Student: The surface this binder covers on dephospho-CoA kinase is mostly helical, with nonpolar side chains lying among charged ones. The binder is an 87-residue minibinder.

Target sequence: MMIVIGLTGSIGMGKTTTAKLFAEEGVPVLDSDEVVHGLYRAEAVPLIDAAFPGTTISGMVDRQKLGDVLRKNPANFNRLEEIVHPLVRNRQEAFLAKARIDDRAFALLDIPLLFETGAEGRVDKVVVVSCAPEIQRERVLSRPGMTEEKFEMILARQMPDAEKRQRADFVVDSGNGVEAARDQVKEILQKLGA

Starting binder sequence: SEESDVRVLRSLLSELKEAKKNGDEEEKEKIKRSIKLFFDVSEDYAPFADFLVFNLDKNELTIKPVSKFFPKDSKLYKFLVSYVKSR

Backbone model:
């Protein structure tokens, strides 16, 4: 029976790197935030082209042109949602079905705001990626375009890291480098597979 | 334009309010996804889309921290502040 792992963590805690570490251990990973962007390069393209002519270029949705067209009428965002949501659902279902058909022991859903949106019911085990607040701050503020104010805004509306760690089944400490995080990922998978 | 942005967002938020009033959880979730798509089509707002939808859905008066991420004198920001305060 396959275990579905939900991976989450506050901004700057190393969630993306940790997801890659799980993938390097052979765990199939679905990045929930990137599903829509992937659709805009694939099965959503002909549907969006038909519904909103002039919004696709070279087999891809042009997000800026799409936005310009959609903003002409508020109902257009509901129309887009009706196109996109079934495709998102299909991709999520196909991802998990393929992992089961492939007899995978694990599959991982990378879910920002997992606790905040009540998504913990979609997974069997929750892994939280965490590091010291000072490391978090340094990582976030080194990103292009990031400011102290943007960082504080994002944090103000997320569940505190300490509460996330308390609710998690496992915690990956990302503050001691990639190889230390990799060792923790391996340990988690060993514990779940035992 | 920002005027178009405000008009669209006001309409979607009005739909969200009606869905909440009616207790229509499925319609509420559809509208939240539409609002997310509204923010996702803008380079300036896309990185904050989930956060903005979550805060707008919760009816919370904590939208103030986002003021500095909008263009200076943003009409959309002023609308968001007004919307939050009116609830």
């Amino acid at each position: 029976m396959m275990i579905v792992i939900g991976l989450t963590g506050s901004i700057g805690m190393g969630k993306t790197t940790t997801a890659k570490l799980f993938a390097e251990e052979g765990v199939p990973v679905l990045d929930s935030d990137e599903v829509v962007h992937g659709l805009y390069r694939a099965e959503a393209v002909p549907l969006i082209d038909a519904a909103f002519p002039g919004t696709t270029i070279s087999g891809m949705v042009d997000r800026q042109k799409l936005g310009d067209v959609l903003r002409k009428n508020p109902a257009n965002f509901n129309r887009l949602e009706e196109i996109v949501h079934p495709l998102v659902r299909n991709r999520q279902e196909a991802f998990l079905a393929k992992a089961r058909i492939d007899d995978r022991a694990f599959a991982l859903l990378d879910i920002p705001l997992l606790f905040e949106t009540g998504a913990e019911g979609r997974v069997d085990k929750v892994v939280v990626v965490s590091c010291a607040p000072e490391i978090q701050r340094e990582r976030v503020l080194s990103r292009p375009g990031m400011t102290e104010e943007k960082f504080e805004m994002i944090l103000a509306r997320q569940m505190p890291d300490a509460e996330k760690r308390q609710r998690a089944d496992f915690v990956v400490d990302s503050g001691n480098g990639v190889e230390a995080a990799r060792d923790q990922v391996k340990e988690i998978l060993q514990k779940l597979g035992a | 334009s920002e005027e178009s942005d405000v008009r669209v967002l006001r309409s979607l938020l009005s739909e969200l309010k009606e869905a909440k009033k009616n207790g229509d959880e499925e319609e509420k979730e559809k509208i939240k996804r539409s609002i997310k798509l509204f923010f996702d089509v803008s380079e300036d707002y896309a990185p904050f889309a989930d956060f903005l939808v979550f805060n707008l859905d919760k009816n919370e008066l904590t939208i103030k921290p986002v003021s500095k991420f909008f263009p200076k004198d943003s009409k959309l920001y002023k609308f968001l502040v007004s919307y939050v305060k009116s609830r």

How should I read the mutants?

Tutor: Compare each with the parent, meaning the best design up to that point. Every structure and binding effect we discuss is computed, and none is measured.

Student: What does S34->R, in the binder's second helix, do?

Tutor: Predicted affinity decreases sharply. In the parent, S34 fits against target F77 and N78, hydrogen bonding to N78 and to the backbone of F77. The mutant has no reliable bound structure, but arginine is probably too long to reproduce those close contacts.

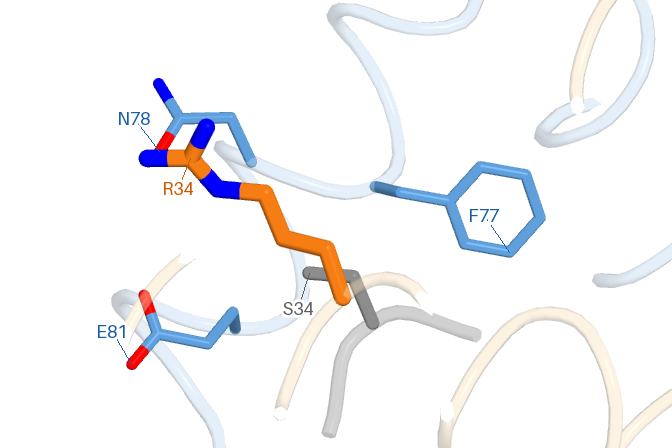
S34->R beside target F77, N78 and E81, with the old side chain gray, the new one orange and target residues blue. Throughout, dashed lines are the polar contacts of just the one model drawn; the text counts only contacts that most of the models share.

Student: And D50->A, in the third helix?

Tutor: It brings a large decrease in predicted affinity, and the binder's placement becomes uncertain. Binder D50 lies near target D33, another negative charge, so removing it might have been expected to help. The contacts don't explain this result.

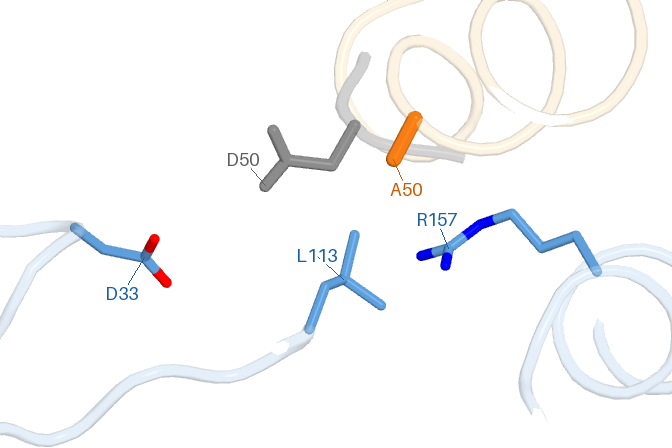
D50->A with target D33, L113 and R157.

Student: How does R33->Y fare in the second helix?

Tutor: Predicted affinity decreases greatly, with no dependable model of the complex. Binder R33 rests against target E81 and H85, forming a salt bridge with the first and a hydrogen bond with the second. Tyrosine has no positive charge to offer E81, which may account for the loss.

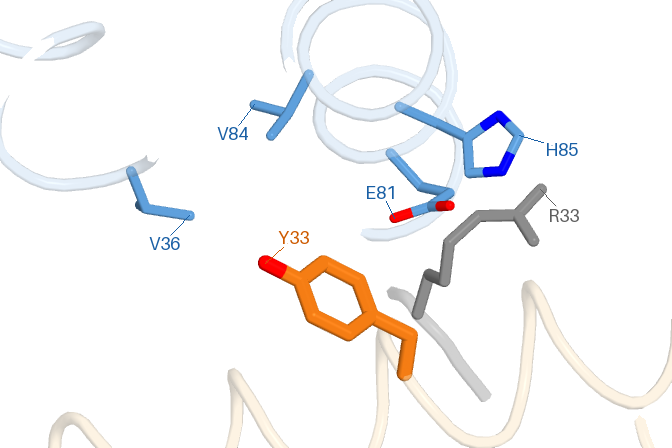
R33->Y among target V36, E81, V84 and H85.

Student: What about lysine at binder position 34, S34->K?

Tutor: Predicted affinity decreases, though less than with arginine, and again the binding arrangement is unresolved. Both long, positive replacements do worse, suggesting that the spot beside target F77 and N78 suits a small hydrogen-bonding side chain.

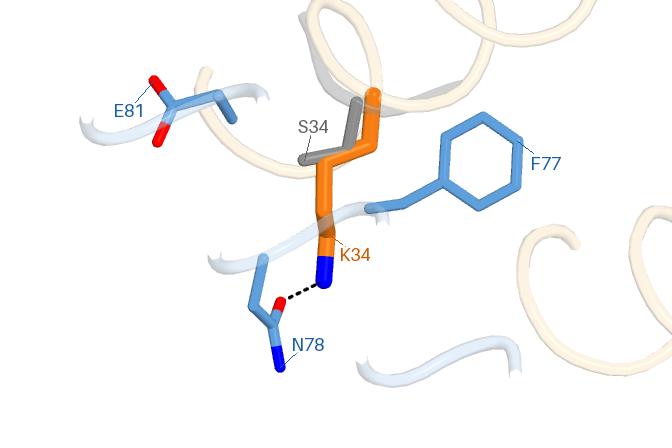
S34->K next to target F77, N78 and E81.

Student: Further along that helix, what comes of D40->E?

Tutor: A decrease in predicted affinity. Binder D40 has a backbone hydrogen bond with target R63, while the mutant cannot be placed with confidence. Glutamate keeps the charge and adds one carbon, so length or local geometry may matter here.

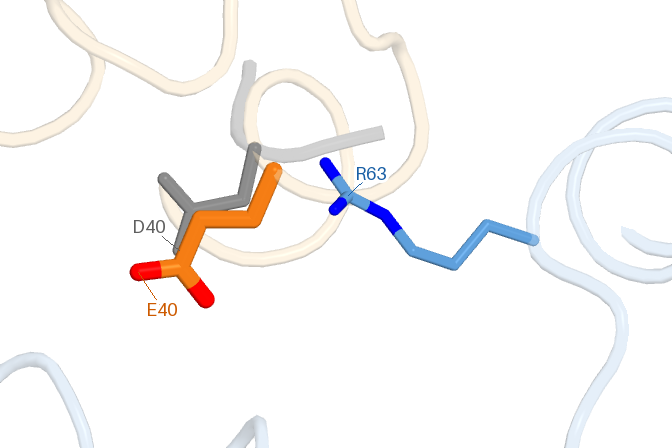
D40->E with target R63.

Student: And K30->N, also in the second helix?

Tutor: Predicted affinity decreases steeply. Binder K30 lies against target E81 and forms a salt bridge with E82. No trustworthy complex emerges for the mutant, but a short, neutral asparagine presumably lacks both the reach and the charge for this acidic patch.

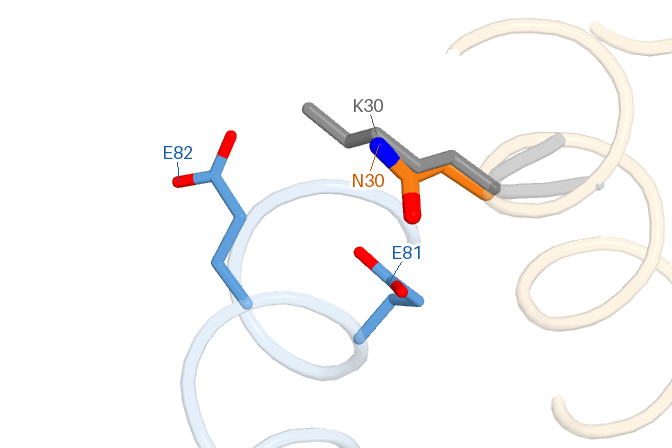
K30->N laid onto the parent's pose, with target E81 and E82.

Student: What happens with F54->D in the third helix?

Tutor: This mutation decreases predicted affinity and leaves the binding mode in doubt. Binder F54 leans on target E116. Aspartate removes the ring's broad surface and would put a negative charge near that glutamate, and either could hurt.

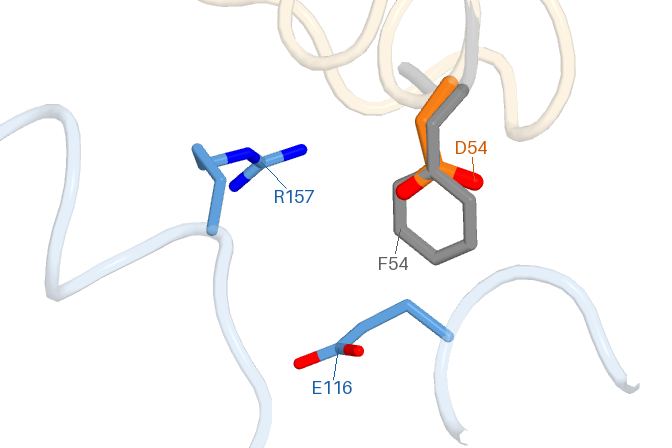
F54->D near target E116 and R157.

Student: In the first helix, what does D5->T do?

Tutor: There is a large decrease in predicted affinity, with no convincing bound arrangement. Binder D5 forms a salt bridge with target R71. Threonine is polar but uncharged, so losing that pairing is the likely cost.

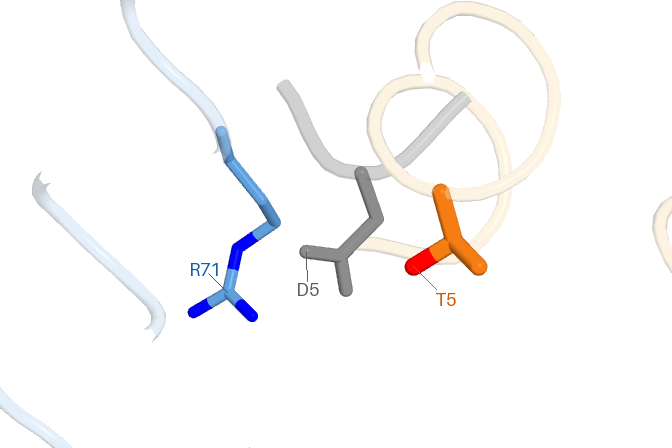
D5->T with target R71.

Student: How about K68->R, in the fourth helix?

Tutor: Predicted affinity is essentially unchanged, so the starting design remains the parent. Binder K68 only grazes target E149, whereas arginine forms a salt bridge with it. Charged groups give up favorable contact with water when they pair, which may cancel the gain.

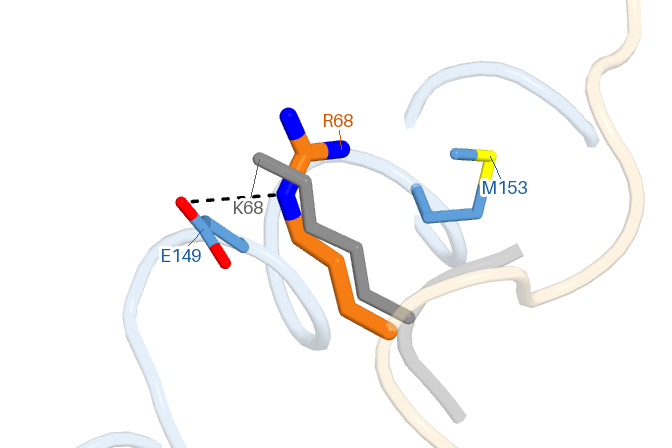
K68->R beside target E149 and M153.

Student: What is the effect of F51->Y in the third helix?

Tutor: Predicted affinity decreases drastically. Binder F51 nestles against target M153, I154 and R157. Tyrosine adds just a hydroxyl, yet the binder no longer docks reliably. That polar group may be hard to accommodate against a largely nonpolar surface.

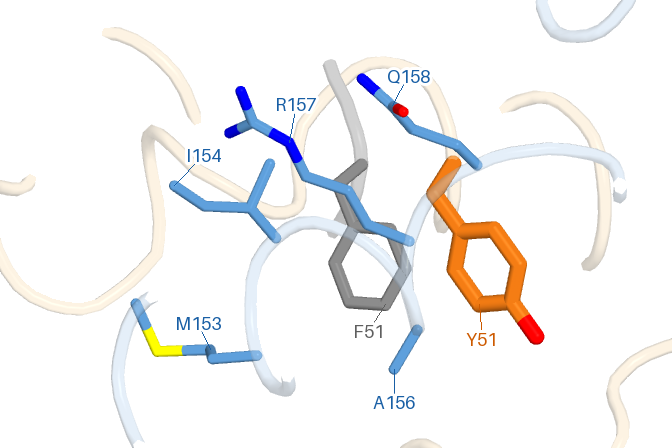
F51->Y with target M153, I154, A156, R157 and Q158.

Student: And valine at binder position 68, K68->V?

Tutor: Predicted affinity increases greatly, and this mutant becomes the parent. Where lysine skimmed target E149, valine packs against E149, K150 and M153. Its compact, nonpolar side chain plausibly suits the methionine and the carbon stems of the two charged residues. Contacts also appear elsewhere: binder R7 meets target P74, binder K64 meets target M153, and binder F69 meets target I154. Some of the benefit may therefore come from the whole binder seating more closely.

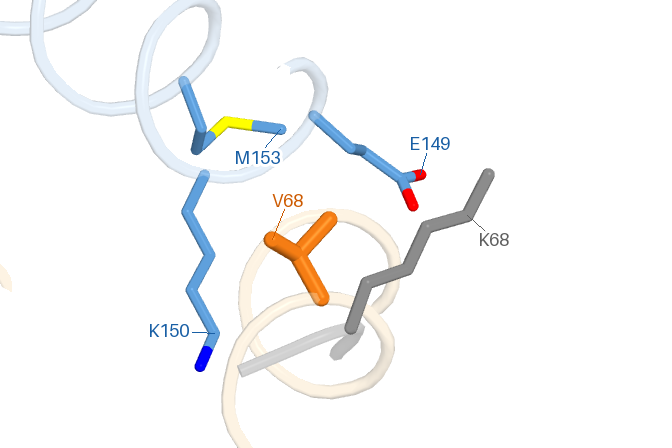
K68->V with target E149, K150 and M153.

Student: What does F48->L do, in the loop before the third helix?

Tutor: It decreases predicted affinity. In the parent, F48 touches target M146, K150 and I154, but leucine keeps no consistent contact with the target. Binder F51 also loses its packing against target M153, so the larger ring may both span the gap and support its neighbor.

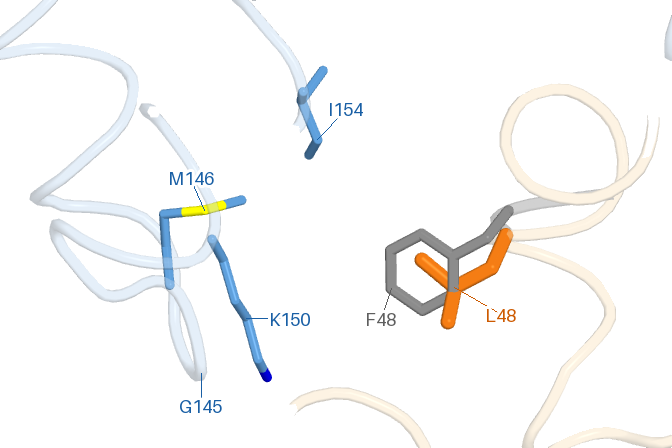
F48->L near target G145, M146, K150 and I154.

Student: How does F51->M compare with the parent?

Tutor: Predicted affinity decreases. Phenylalanine's packing against target M153, I154 and R157 gives way to glancing contacts with L113 and M153. Methionine is nonpolar but slender and flexible. Taken with the tyrosine mutant, this suggests a site that prefers a flat ring with no polar tip.

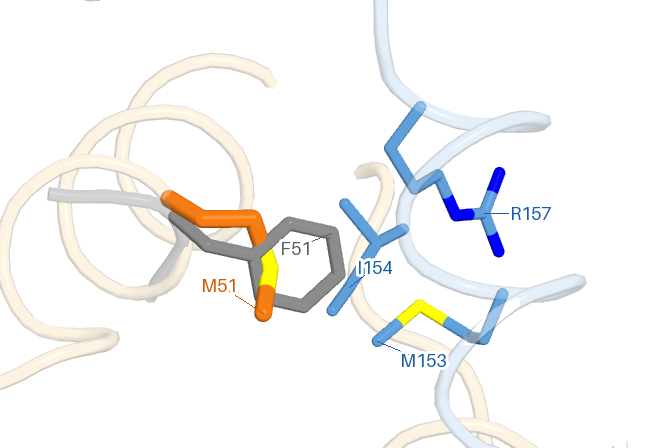
F51->M with target M153, I154 and R157.

Student: And the loop mutation A46->Y?

Tutor: The decrease in predicted affinity is large. Binder A46 only brushes target R63, and the mutant's position on the target is uncertain. Tyrosine might crowd the interface or disturb the loop, but so faint a contact can't settle the reason.

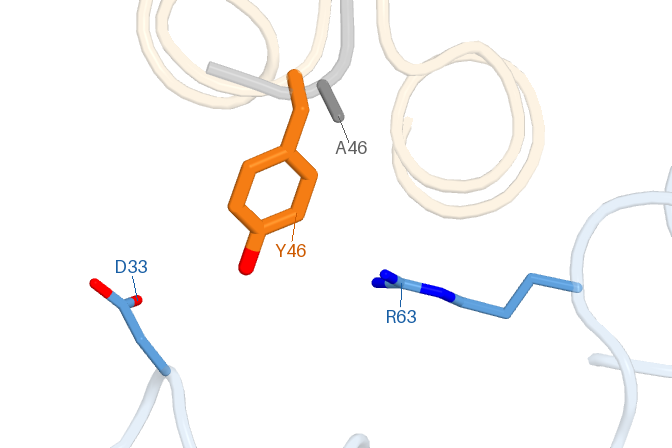
A46->Y near target D33 and R63.

Student: What about T62->E, in the loop before the fourth helix?

Tutor: Predicted affinity stays about level, and the mutation is not kept. Threonine in this parent and glutamate in the mutant both make only marginal contact with target R157, so the added charge yields no salt bridge. Elsewhere, binder R7 loses its packing against target P74.

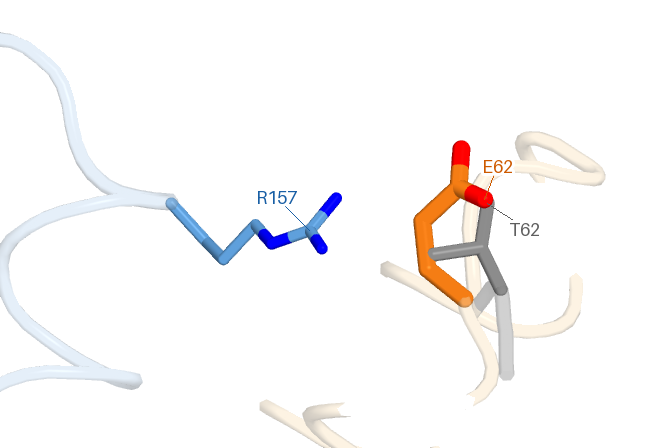
T62->E with target R157.

Student: Back in the second helix, what does V41->F do?

Tutor: Predicted affinity increases, and F41 joins V68 in the new parent. Valine contacts target G67 and F77. Phenylalanine no longer packs against F77 but reaches target Y40, R63, L66, G67, L70 and L80, and there is a backbone hydrogen bond with R71. The ring appears to fill a leucine-rich hollow that valine is too small to occupy.

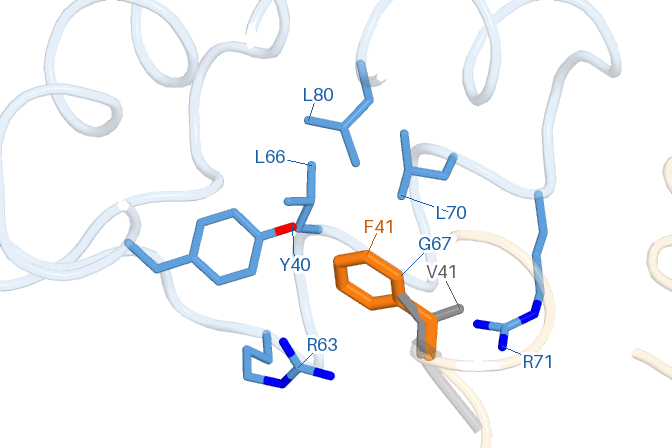
V41->F among target Y40, R63, L66, G67, L70, R71 and L80.

Student: And N55->L, in the third helix?

Tutor: That mutation increases predicted affinity and is carried forward. Binder N55 hydrogen bonds to target R157, while leucine packs against the same residue. Arginine offers a carbon chain as well as a charged tip, and covering it may be worth more than a hydrogen bond that water could also supply.

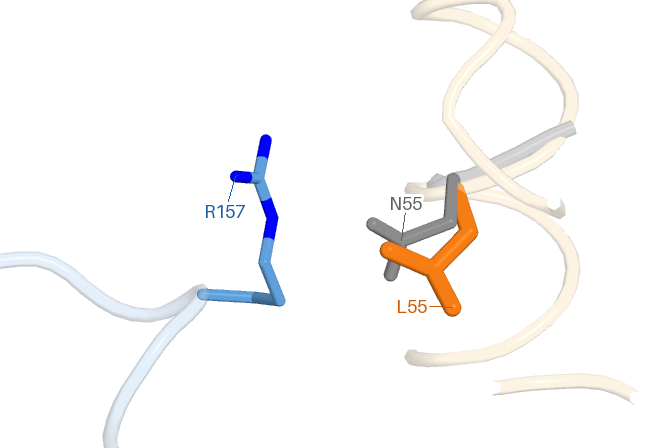
N55->L beside target R157.

Student: Which design comes out best overall?

Tutor: The one combining K68->V, V41->F and N55->L. Its predicted affinity is far above that of the start, and its interface is modelled with confidence.

Its sequence is: SEESDVRVLRSLLSELKEAKKNGDEEEKEKIKRSIKLFFDFSEDYAPFADFLVFLLDKNELTIKPVSVFFPKDSKLYKFLVSYVKSR

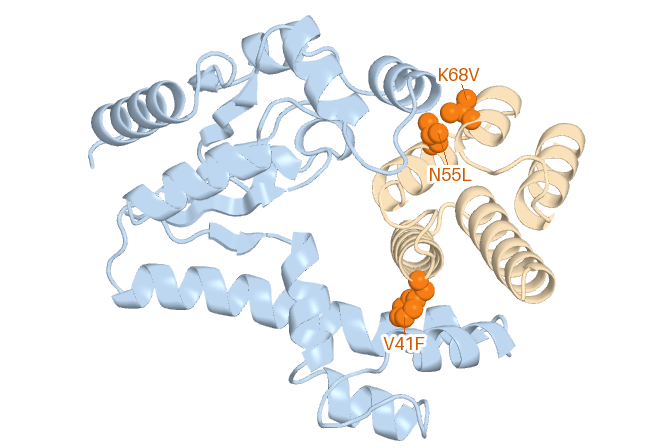
The whole final complex, with the target pale blue, the binder pale orange and the side chains that differ from the start as orange spheres.

Student: So what does this target want from a binder?

Tutor: The predictions favor nonpolar packing on two patches. On one, binder F41 sets a large ring against target L66, L70 and L80. On the other, spanning target M146 to R157, they favor phenylalanine at binder positions 48 and 51, valine at 68 and leucine at 55.

Around the first patch, they favor keeping the polar partners: acidic D5 for target R71, basic K30 and R33 for target E82 and E81, and small S34 for target F77 and N78. Binder D40, A46, D50 and F54 also outrank their alternatives, though each is compared with only one.

They disfavor neutralizing those salt bridges, placing long positive side chains at 34 or a bulky ring at 46, swapping interface phenylalanines for nonaromatic residues, and adding a hydroxyl at 51. Charge pairing at binder positions 62 and 68 shows no predicted benefit in these mutants, and the predicted gains all come from nonpolar side chains that appear to fit the local surface.